The target is a DUF3467 domain-containing protein, and the binder is a nanobody. The site lies mainly on the target's beta strands and neighbouring loops. All structures and binding effects here come from building and scoring computer models, not from measurement.

Target sequence: MIDPKKINMNELPKKFVDGAIGAYGREFFSFALTSGNTLDSYSSTPRIMKSIALWMMKQIENYEKQFGEIDMSPPKVISPIQASDLDKPGEGKS

Starting nanobody: QVQLQESGGGLVQPGGSLRLSCAASGRTISNDAVSWFRQAPGKEREFVAVAFWLRGRIFYADSVQGRFTVSRDDAKNTVYLQMNSLKPEDTAVYYCAIGEEQGGFAFITYWGQGTQVTVSA

Backbone model:
């Protein structure tokens, strides 16, 4: 089905992933990867999602054996956007 | 335990505005990412907006960019979706969803029951 000679991996766009958001229901996982100001969204089954996670874990294990443990220390907290940039909902009714 | 209650939906004419509210109880939202989703009849649920508050980043779907704005009020433990320049294609049930934000990652776990927005003449 896929013709490998038609896919040039160097011509595929690369996006730097800097974060993600994920959610799930019983039958599907939905997630998106962030890159700067863009999101790319994906859907998968729980089985496929677990397989992706295990594959990633194995790649990370190999990386750490070669280069040492990845530092997962928490970064400094970045202040969130404050709700004061919106008017409050009215308490009373008109 | 954790409950999200959306409000502010309704019927509005094209070009109109609505402000949806999502009040959270049972959990403080200050460290949560917040997302809005919508589902039109016969369609899959789609992403509308997500705010990574700790990282200070807000993402919008292309179809709503420039028209919708997410904000929150920490004192009221409430998230808002301001919807301007509404179009018939914005007609859907809108859901707020929240979950832990950690290091640029959001784990959406809690969902509201949804509020209907209908845009028609």
């Amino acid at each position: 089905m896929i013709d490998p000679k038609k896919i040039n991996m160097n011509e595929l766009p690369k996006k730097f992933v800097d974060g993600a958001i994920g959610a799930y229901g019983r039958e599907f996982f939905s997630f998106a990867l962030t890159s700067g100001n863009t999101l790319d969204s994906y859907s998968s089954t729980p089985r496929i999602m677990k397989s992706i996670a295990l594959w990633m874990m194995k790649q990370i294990e190999n990386y750490e054996k070669q280069f040492g443990e990845i530092d997962m220390s928490p970064p400094k907290v970045i202040s969130p956007i404050q709700a004061s940039d919106l008017d409050k909902p009215g308490e009373g009714k008109s | 335990q954790v409950q999200l209650q959306e409000s502010g939906g309704g019927l509005v004419q094209p070009g109109g505005s609505l402000r949806l509210s999502c009040a959270a109880s049972g959990r403080t939202i200050s460290n949560d990412a917040v997302s809005w989703f919508r589902q039109a009849p016969g369609k899959e649920r789609e992403f509308v907006a997500v705010a990574f508050w700790l990282r200070g980043r807000i993402f919008y779907a292309d179809s709503v960019q420039g028209r919708f704005t997410v904000s929150r009020d920490d004192a009221k433990n409430t998230v808002y979706l301001q919807m301007n320049s509404l179009k018939p294609e914005d007609t859907a049930v809108y859901y707020c969803a929240i979950g832990e934000e950690q290091g640029g990652f959001a784990f959406i776990t809690y969902w509201g029951q949804g509020t209907q927005v209908t845009v028609s003449a």

Numbering is sequential along each chain. At the start, the nanobody's CDR3 loop forms backbone hydrogen bonds with target A20 and G22, much as adjacent strands do. CDR2 and framework residue F47 cover a patch that includes target I21, T34 and L39.

## Design 1

The nanobody's edits are F to Y at position 59 and I to R at position 108. F59 rests on target T34 and N37 through L39, while I108 covers target I21 through A23. The pair is predicted to be strongly deleterious, and no reliable binding pose emerges. Burying arginine's charge in a nonpolar patch is a plausible cause, though the tyrosine may contribute.

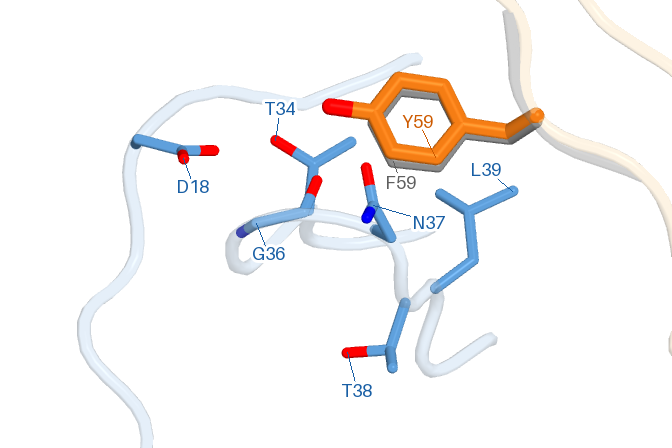
F to Y at position 59, overlaid on the earlier pose, with the old side chain gray, the new one orange and target residues including T34 and L39 blue. In every panel, a dashed line is a polar contact in that particular model; the discussion ignores those that don't recur across predictions.

## Design 2

S to F at position 35 accompanies F to W at position 52. S35 only grazes target I21, while F52 contacts target A20, I21 and T34. Computed binding goes down, and the nanobody's placement becomes uncertain. Two enlarged side chains may crowd the space around target I21.

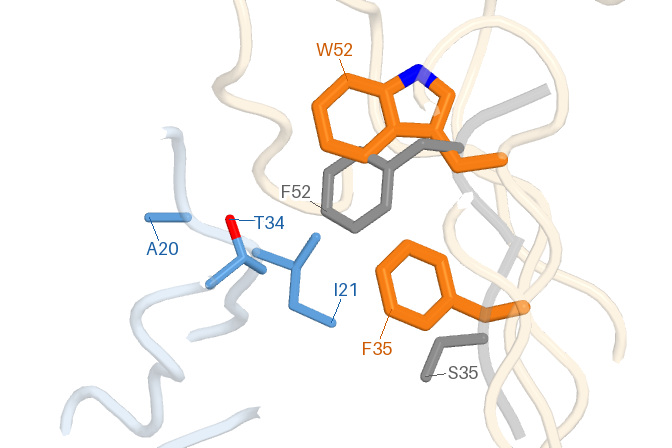
F to W at position 52 and S to F at position 35, with target A20, I21 and T34.

## Design 3

This design makes F to L at position 107 and I to Y at position 108. F107 brushes target G22, and I108 lies along the same strand. The modelled interface deteriorates, leaving no dependable contacts to inspect. Tyrosine may be too bulky, or leucine a poor substitute for a ring.

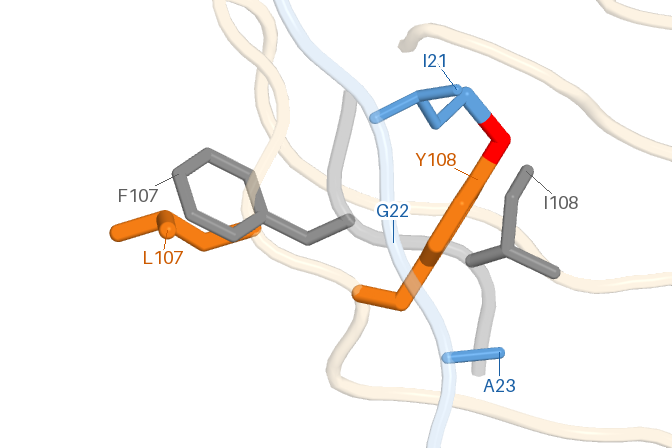
I to Y at position 108 and F to L at position 107, with target I21 through A23.

## Design 4

Next come G to F at position 104 and F to W at position 105. G104 bonds to the backbone of target A20, and F105 lies over target G19 and A20. The edits are predicted to destabilize the complex. The pose is unresolved, but added bulk could hinder the close approach that backbone pairing needs.

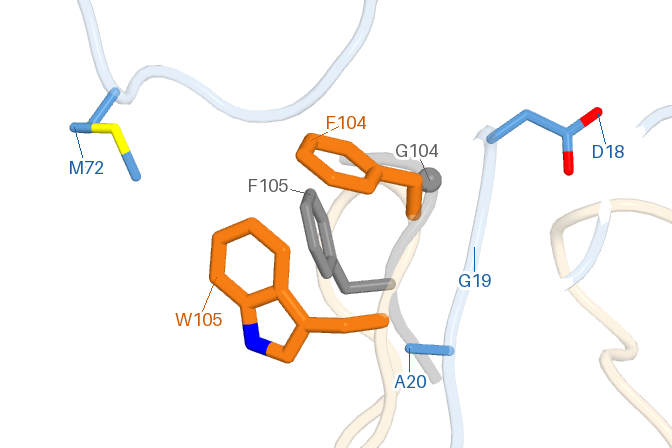
G to F at position 104 and F to W at position 105, with target D18 through A20 and M72.

## Design 5

F to P at position 52 is paired with I to T at position 58. F52 touches target A20, I21 and T34, whereas I58 has no steady partner. The result is expected to be a weaker binder, with no well-defined pose. Proline lacks both the aromatic ring and a backbone NH, so it may cost packing and distort CDR2.

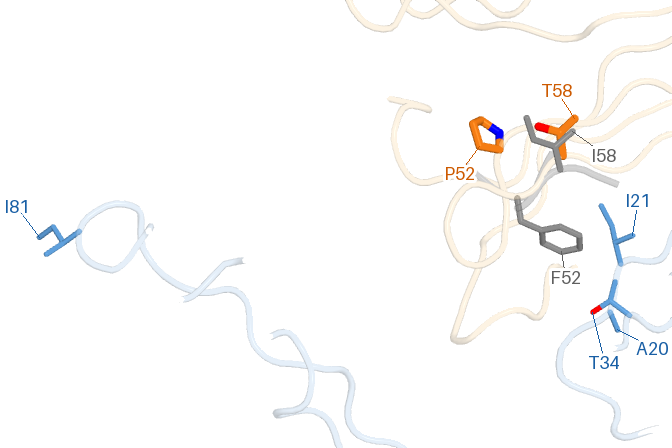
F to P at position 52 and I to T at position 58, with target A20, I21 and T34.

## Design 6

F to P at position 52 returns, now with L to G at position 54. Only F52, beside target A20, I21 and T34, makes consistent contact. Computed binding falls, and the pose is again uncertain. The proline shared with design 5 is the natural suspect, although neither design isolates it.

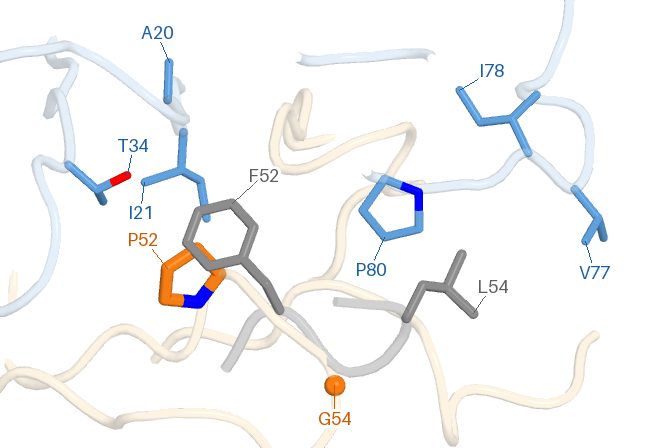
F to P at position 52 and L to G at position 54, with target A20, I21, T34 and V77.

## Design 7

The edits are A to R at position 106 and F to G at position 107. A106 touches target I21 and bonds to the backbones of target A20 and G22; F107 skims the latter. The combination is predicted to be deleterious and cannot be placed reliably. A charge near target I21, or glycine's flexibility, could unsettle the strand pairing.

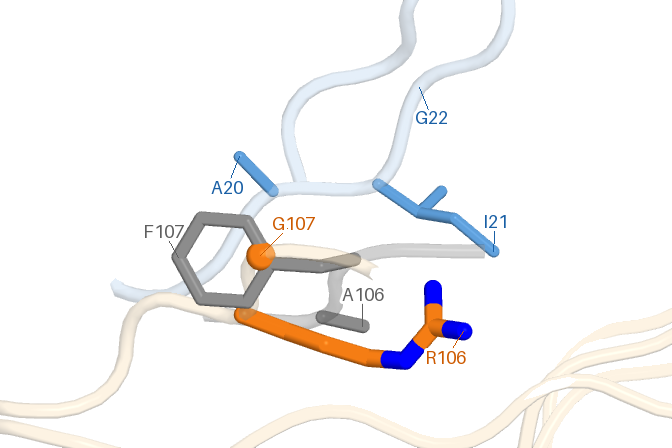
A to R at position 106 and F to G at position 107, with target A20 through G22.

## Design 8

G to R at position 103 joins F to W at position 107. G103 has no regular contact, and F107 just reaches target G22. The modelled interface improves, and this replaces the starting nanobody as the working design.

In a shifted pose, W107 spreads over target G22, A23, Y24 and F29. R103 rests against target P74 and hydrogen-bonds to the backbone of target S73. The larger indole probably covers surface that phenylalanine misses, while arginine reaches a separate loop. Either edit could supply the gain.

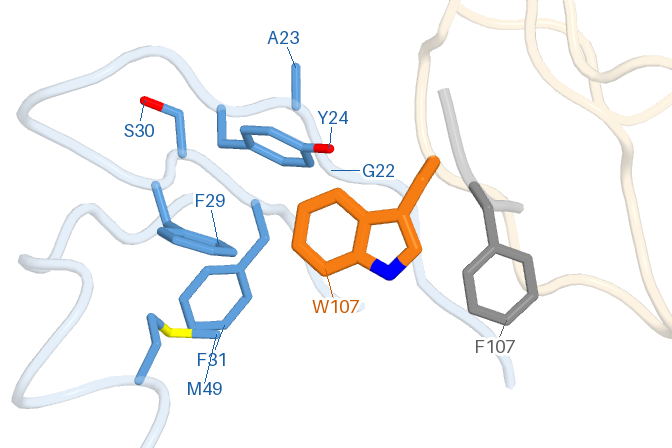
F to W at position 107, with target G22, A23, Y24 and F29.

## Design 9

This design tries F to I at position 105 and I to P at position 108. F105 covers target G19 and A20; I108 touches target I21 and A23 and bonds to the backbone of target G22. Computed binding drops sharply, with no trustworthy pose. Proline likely disrupts the strand pairing, and losing the flat ring may add to the damage.

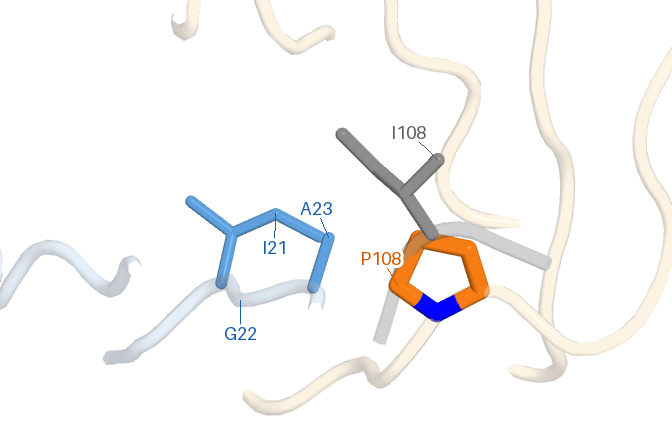
I to P at position 108, with target I21 through A23.

## Design 10

F to S at position 59 comes with A to F at position 106. F59 contacts target T34 and N37 through L39, and A106 sits against target I21. The pair is predicted to be neutral, so the working design stays.

S59 hydrogen-bonds to the backbone of target G36, and F106 keeps alanine's contacts. The salt bridge to target D18 passes from binder R55 to R57, while binder F52 loses target A20. Gains and losses may simply cancel.

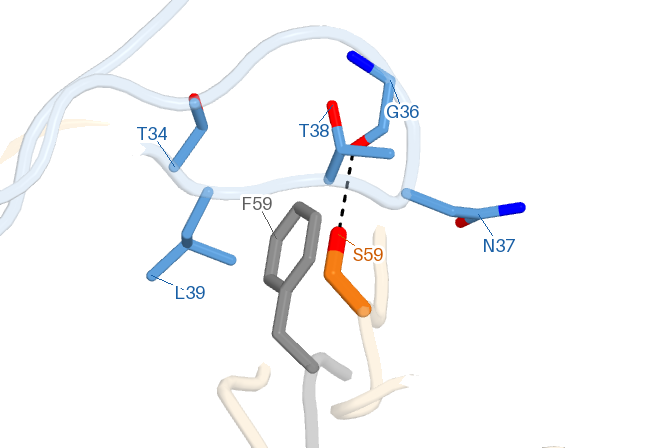
F to S at position 59, with target T34 and G36 through L39.

## Design 11

Here F to P at position 52 meets A to K at position 106. Both old residues contact target A20 and I21. The modelled interface deteriorates severely, and no clear pose remains. The loss exceeds that in designs 5 and 6, hinting that lysine adds a penalty, though the working design has since changed.

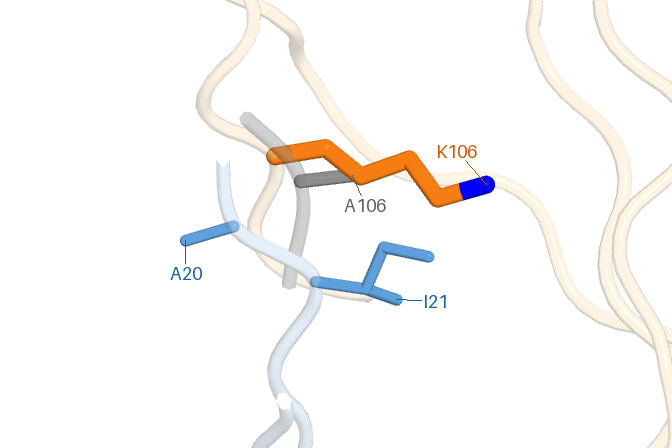
A to K at position 106, with target A20 and I21.

## Design 12

The edits are R to K at position 103 and W to S at position 107. R103 holds target S73 and P74, and W107 covers target G22 through Y24 and F29. Computed binding goes down. K103 merely grazes target P74, as S107 does target G22. Losing the contacts gained in design 8 probably explains the decline, and positive charge alone does not preserve the loop hydrogen bond.

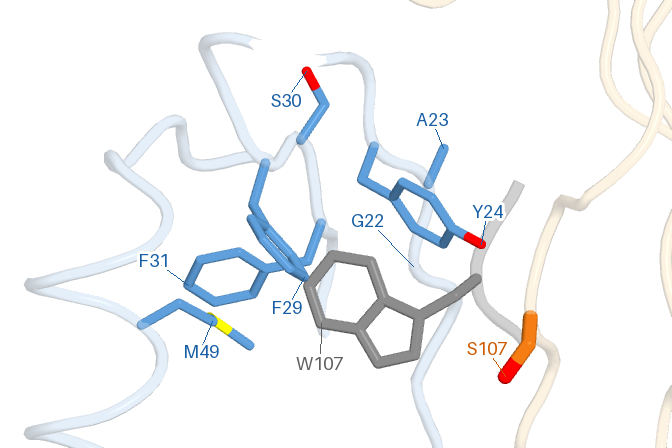
W to S at position 107, with target G22, A23, Y24 and F29.

## Design 13

R to K at position 55 accompanies A to K at position 106. R55 forms a salt bridge with target D18 and a hydrogen bond with target T34; A106 pairs with the target strand beside I21. The edits are predicted to destabilize the complex greatly, leaving the pose undetermined. Since phenylalanine is accommodated at 106, charge seems a likelier problem there than size.

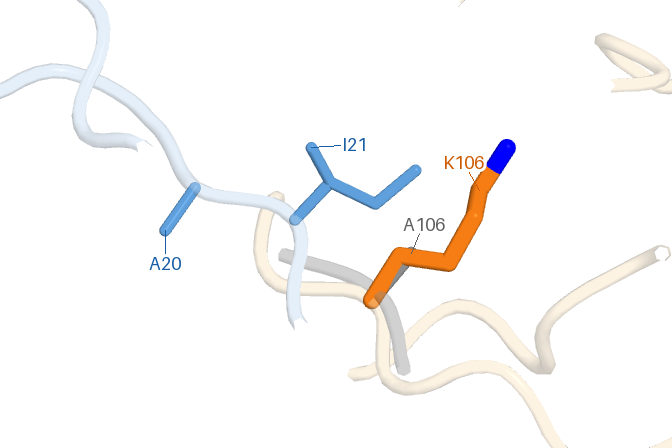
A to K at position 106, beside target A20 and I21.

## Design 14

R to G at position 55 is combined with F to S at position 59. R55 engages target D18 and T34, while F59 lies on target T34 and N37 through L39. Computed binding goes up, and both edits enter the working design.

G55 makes no steady contact. S59 keeps phenylalanine's partners and adds a hydrogen bond to the backbone of target G36. The pose shifts: binder F47 trades target L39 for I21, S30 and F31, and binder F52 leaves target I21. The smaller side chains may let the nanobody settle into a closer fit.

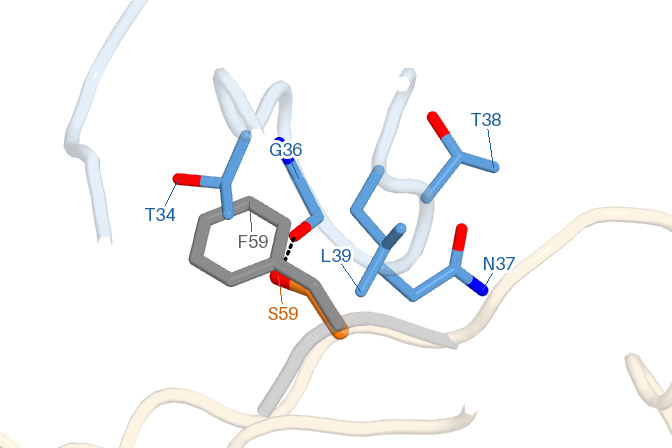
F to S at position 59, with the old binder overlaid on the new pose, beside target T34 and G36 through L39.

## Design 15

This design makes V to G at position 50 and R to I at position 103. V50 touches target I21; R103 now bonds to the backbone of target M72 and leans on target P74. The result is expected to be a much weaker binder. Neither replacement keeps a steady contact, and binder Y60 loses its backbone bond to target L39. Weakening two separate anchors probably loosens the wider interface.

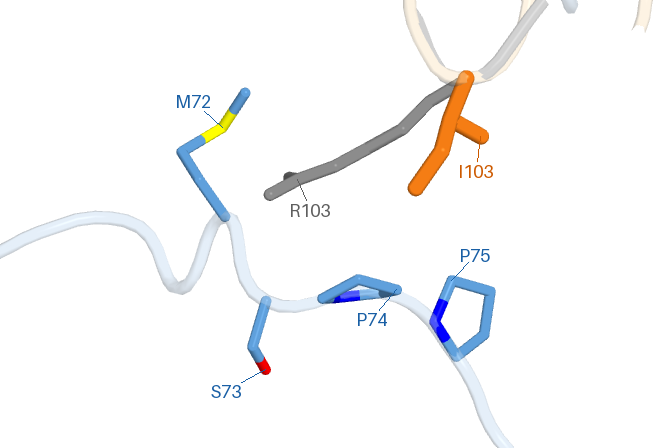
R to I at position 103, with target M72 through P75.

## Design 16

W to S at position 53 joins R to M at position 103. W53 has no lasting contact, while R103 engages target M72 and P74. Computed binding is essentially unchanged, and neither edit is kept. S53 makes no steady contact either, and M103 lies against target P74 and P75. Packing by this long, flexible chain may offset the lost hydrogen bond.

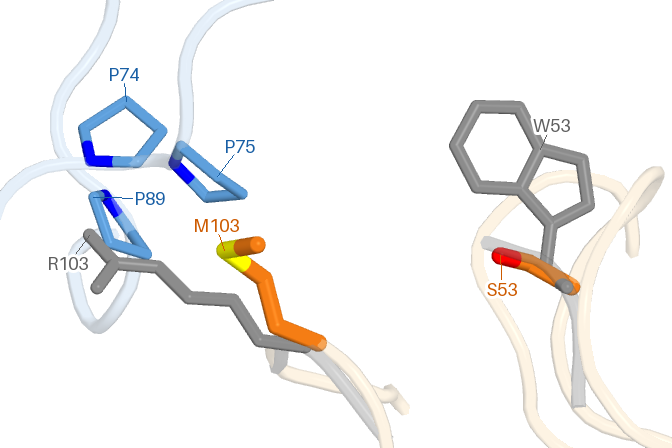
R to M at position 103 and W to S at position 53, with the old binder overlaid on the new pose, beside target P74, P75 and P89.

## Design 17

The edits are G to S at position 104 and I to V at position 108. The old residues bond to the backbones of target A20 and G22 respectively, and I108 also touches target I21 and A23. The pair is predicted to be beneficial and joins the working design.

Both replacements keep those contacts. Elsewhere, binder F52 gains target G19 and binder A106 loses target I21. These small differences do not explain the improvement.

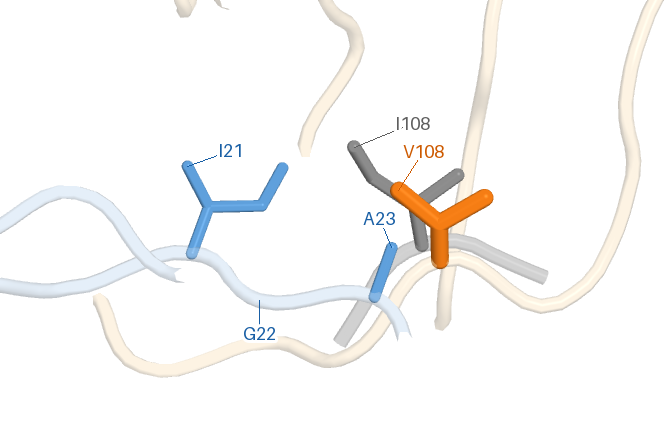
I to V at position 108, with target I21 through A23.

## What the target wants

Design 17 is the best overall and is predicted to bind far better than the start, although its modelled interface is only moderately certain. It carries the edits from designs 8, 14 and 17.

Its sequence: QVQLQESGGGLVQPGGSLRLSCAASGRTISNDAVSWFRQAPGKEREFVAVAFWLGGRISYADSVQGRFTVSRDDAKNTVYLQMNSLKPEDTAVYYCAIGEEQRSFAWVTYWGQGTQVTVSA

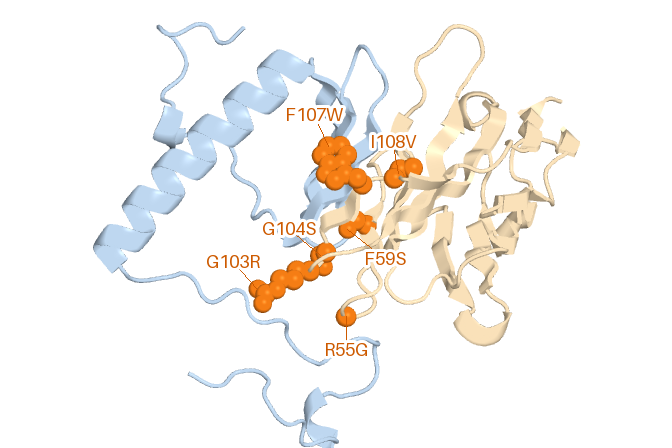
The whole final complex, with the target pale blue, the binder pale orange and side chains that differ from the start as orange spheres.

The predictions favor a binder whose positions 104, 106 and 108 pair through their backbones with target A20 and G22. Along this stretch they prefer a small residue at 104, phenylalanine at 105, an uncharged residue at 106 and valine or isoleucine at 108. Tryptophan at 107 extends the interface to target Y24 and F29, while a long arginine or methionine at 103 reaches the target loop from M72 to P75.

Elsewhere, the models favor keeping hydrophobic binder F47, V50 and F52 around target I21 and T34. Serine at 59, together with glycine at 55, suits a pose in which binder Y60 pairs with the backbone of target N37 and L39, and binder R57 forms a salt bridge with target D18.

The predictions argue against proline at binder positions 52 or 108, positive charge at 106 or 108, added bulk at 35 and 52 or at 104 and 105, and stripping the side chains from 50 or 107. Because every edit comes with a partner, these single-position preferences remain inferences.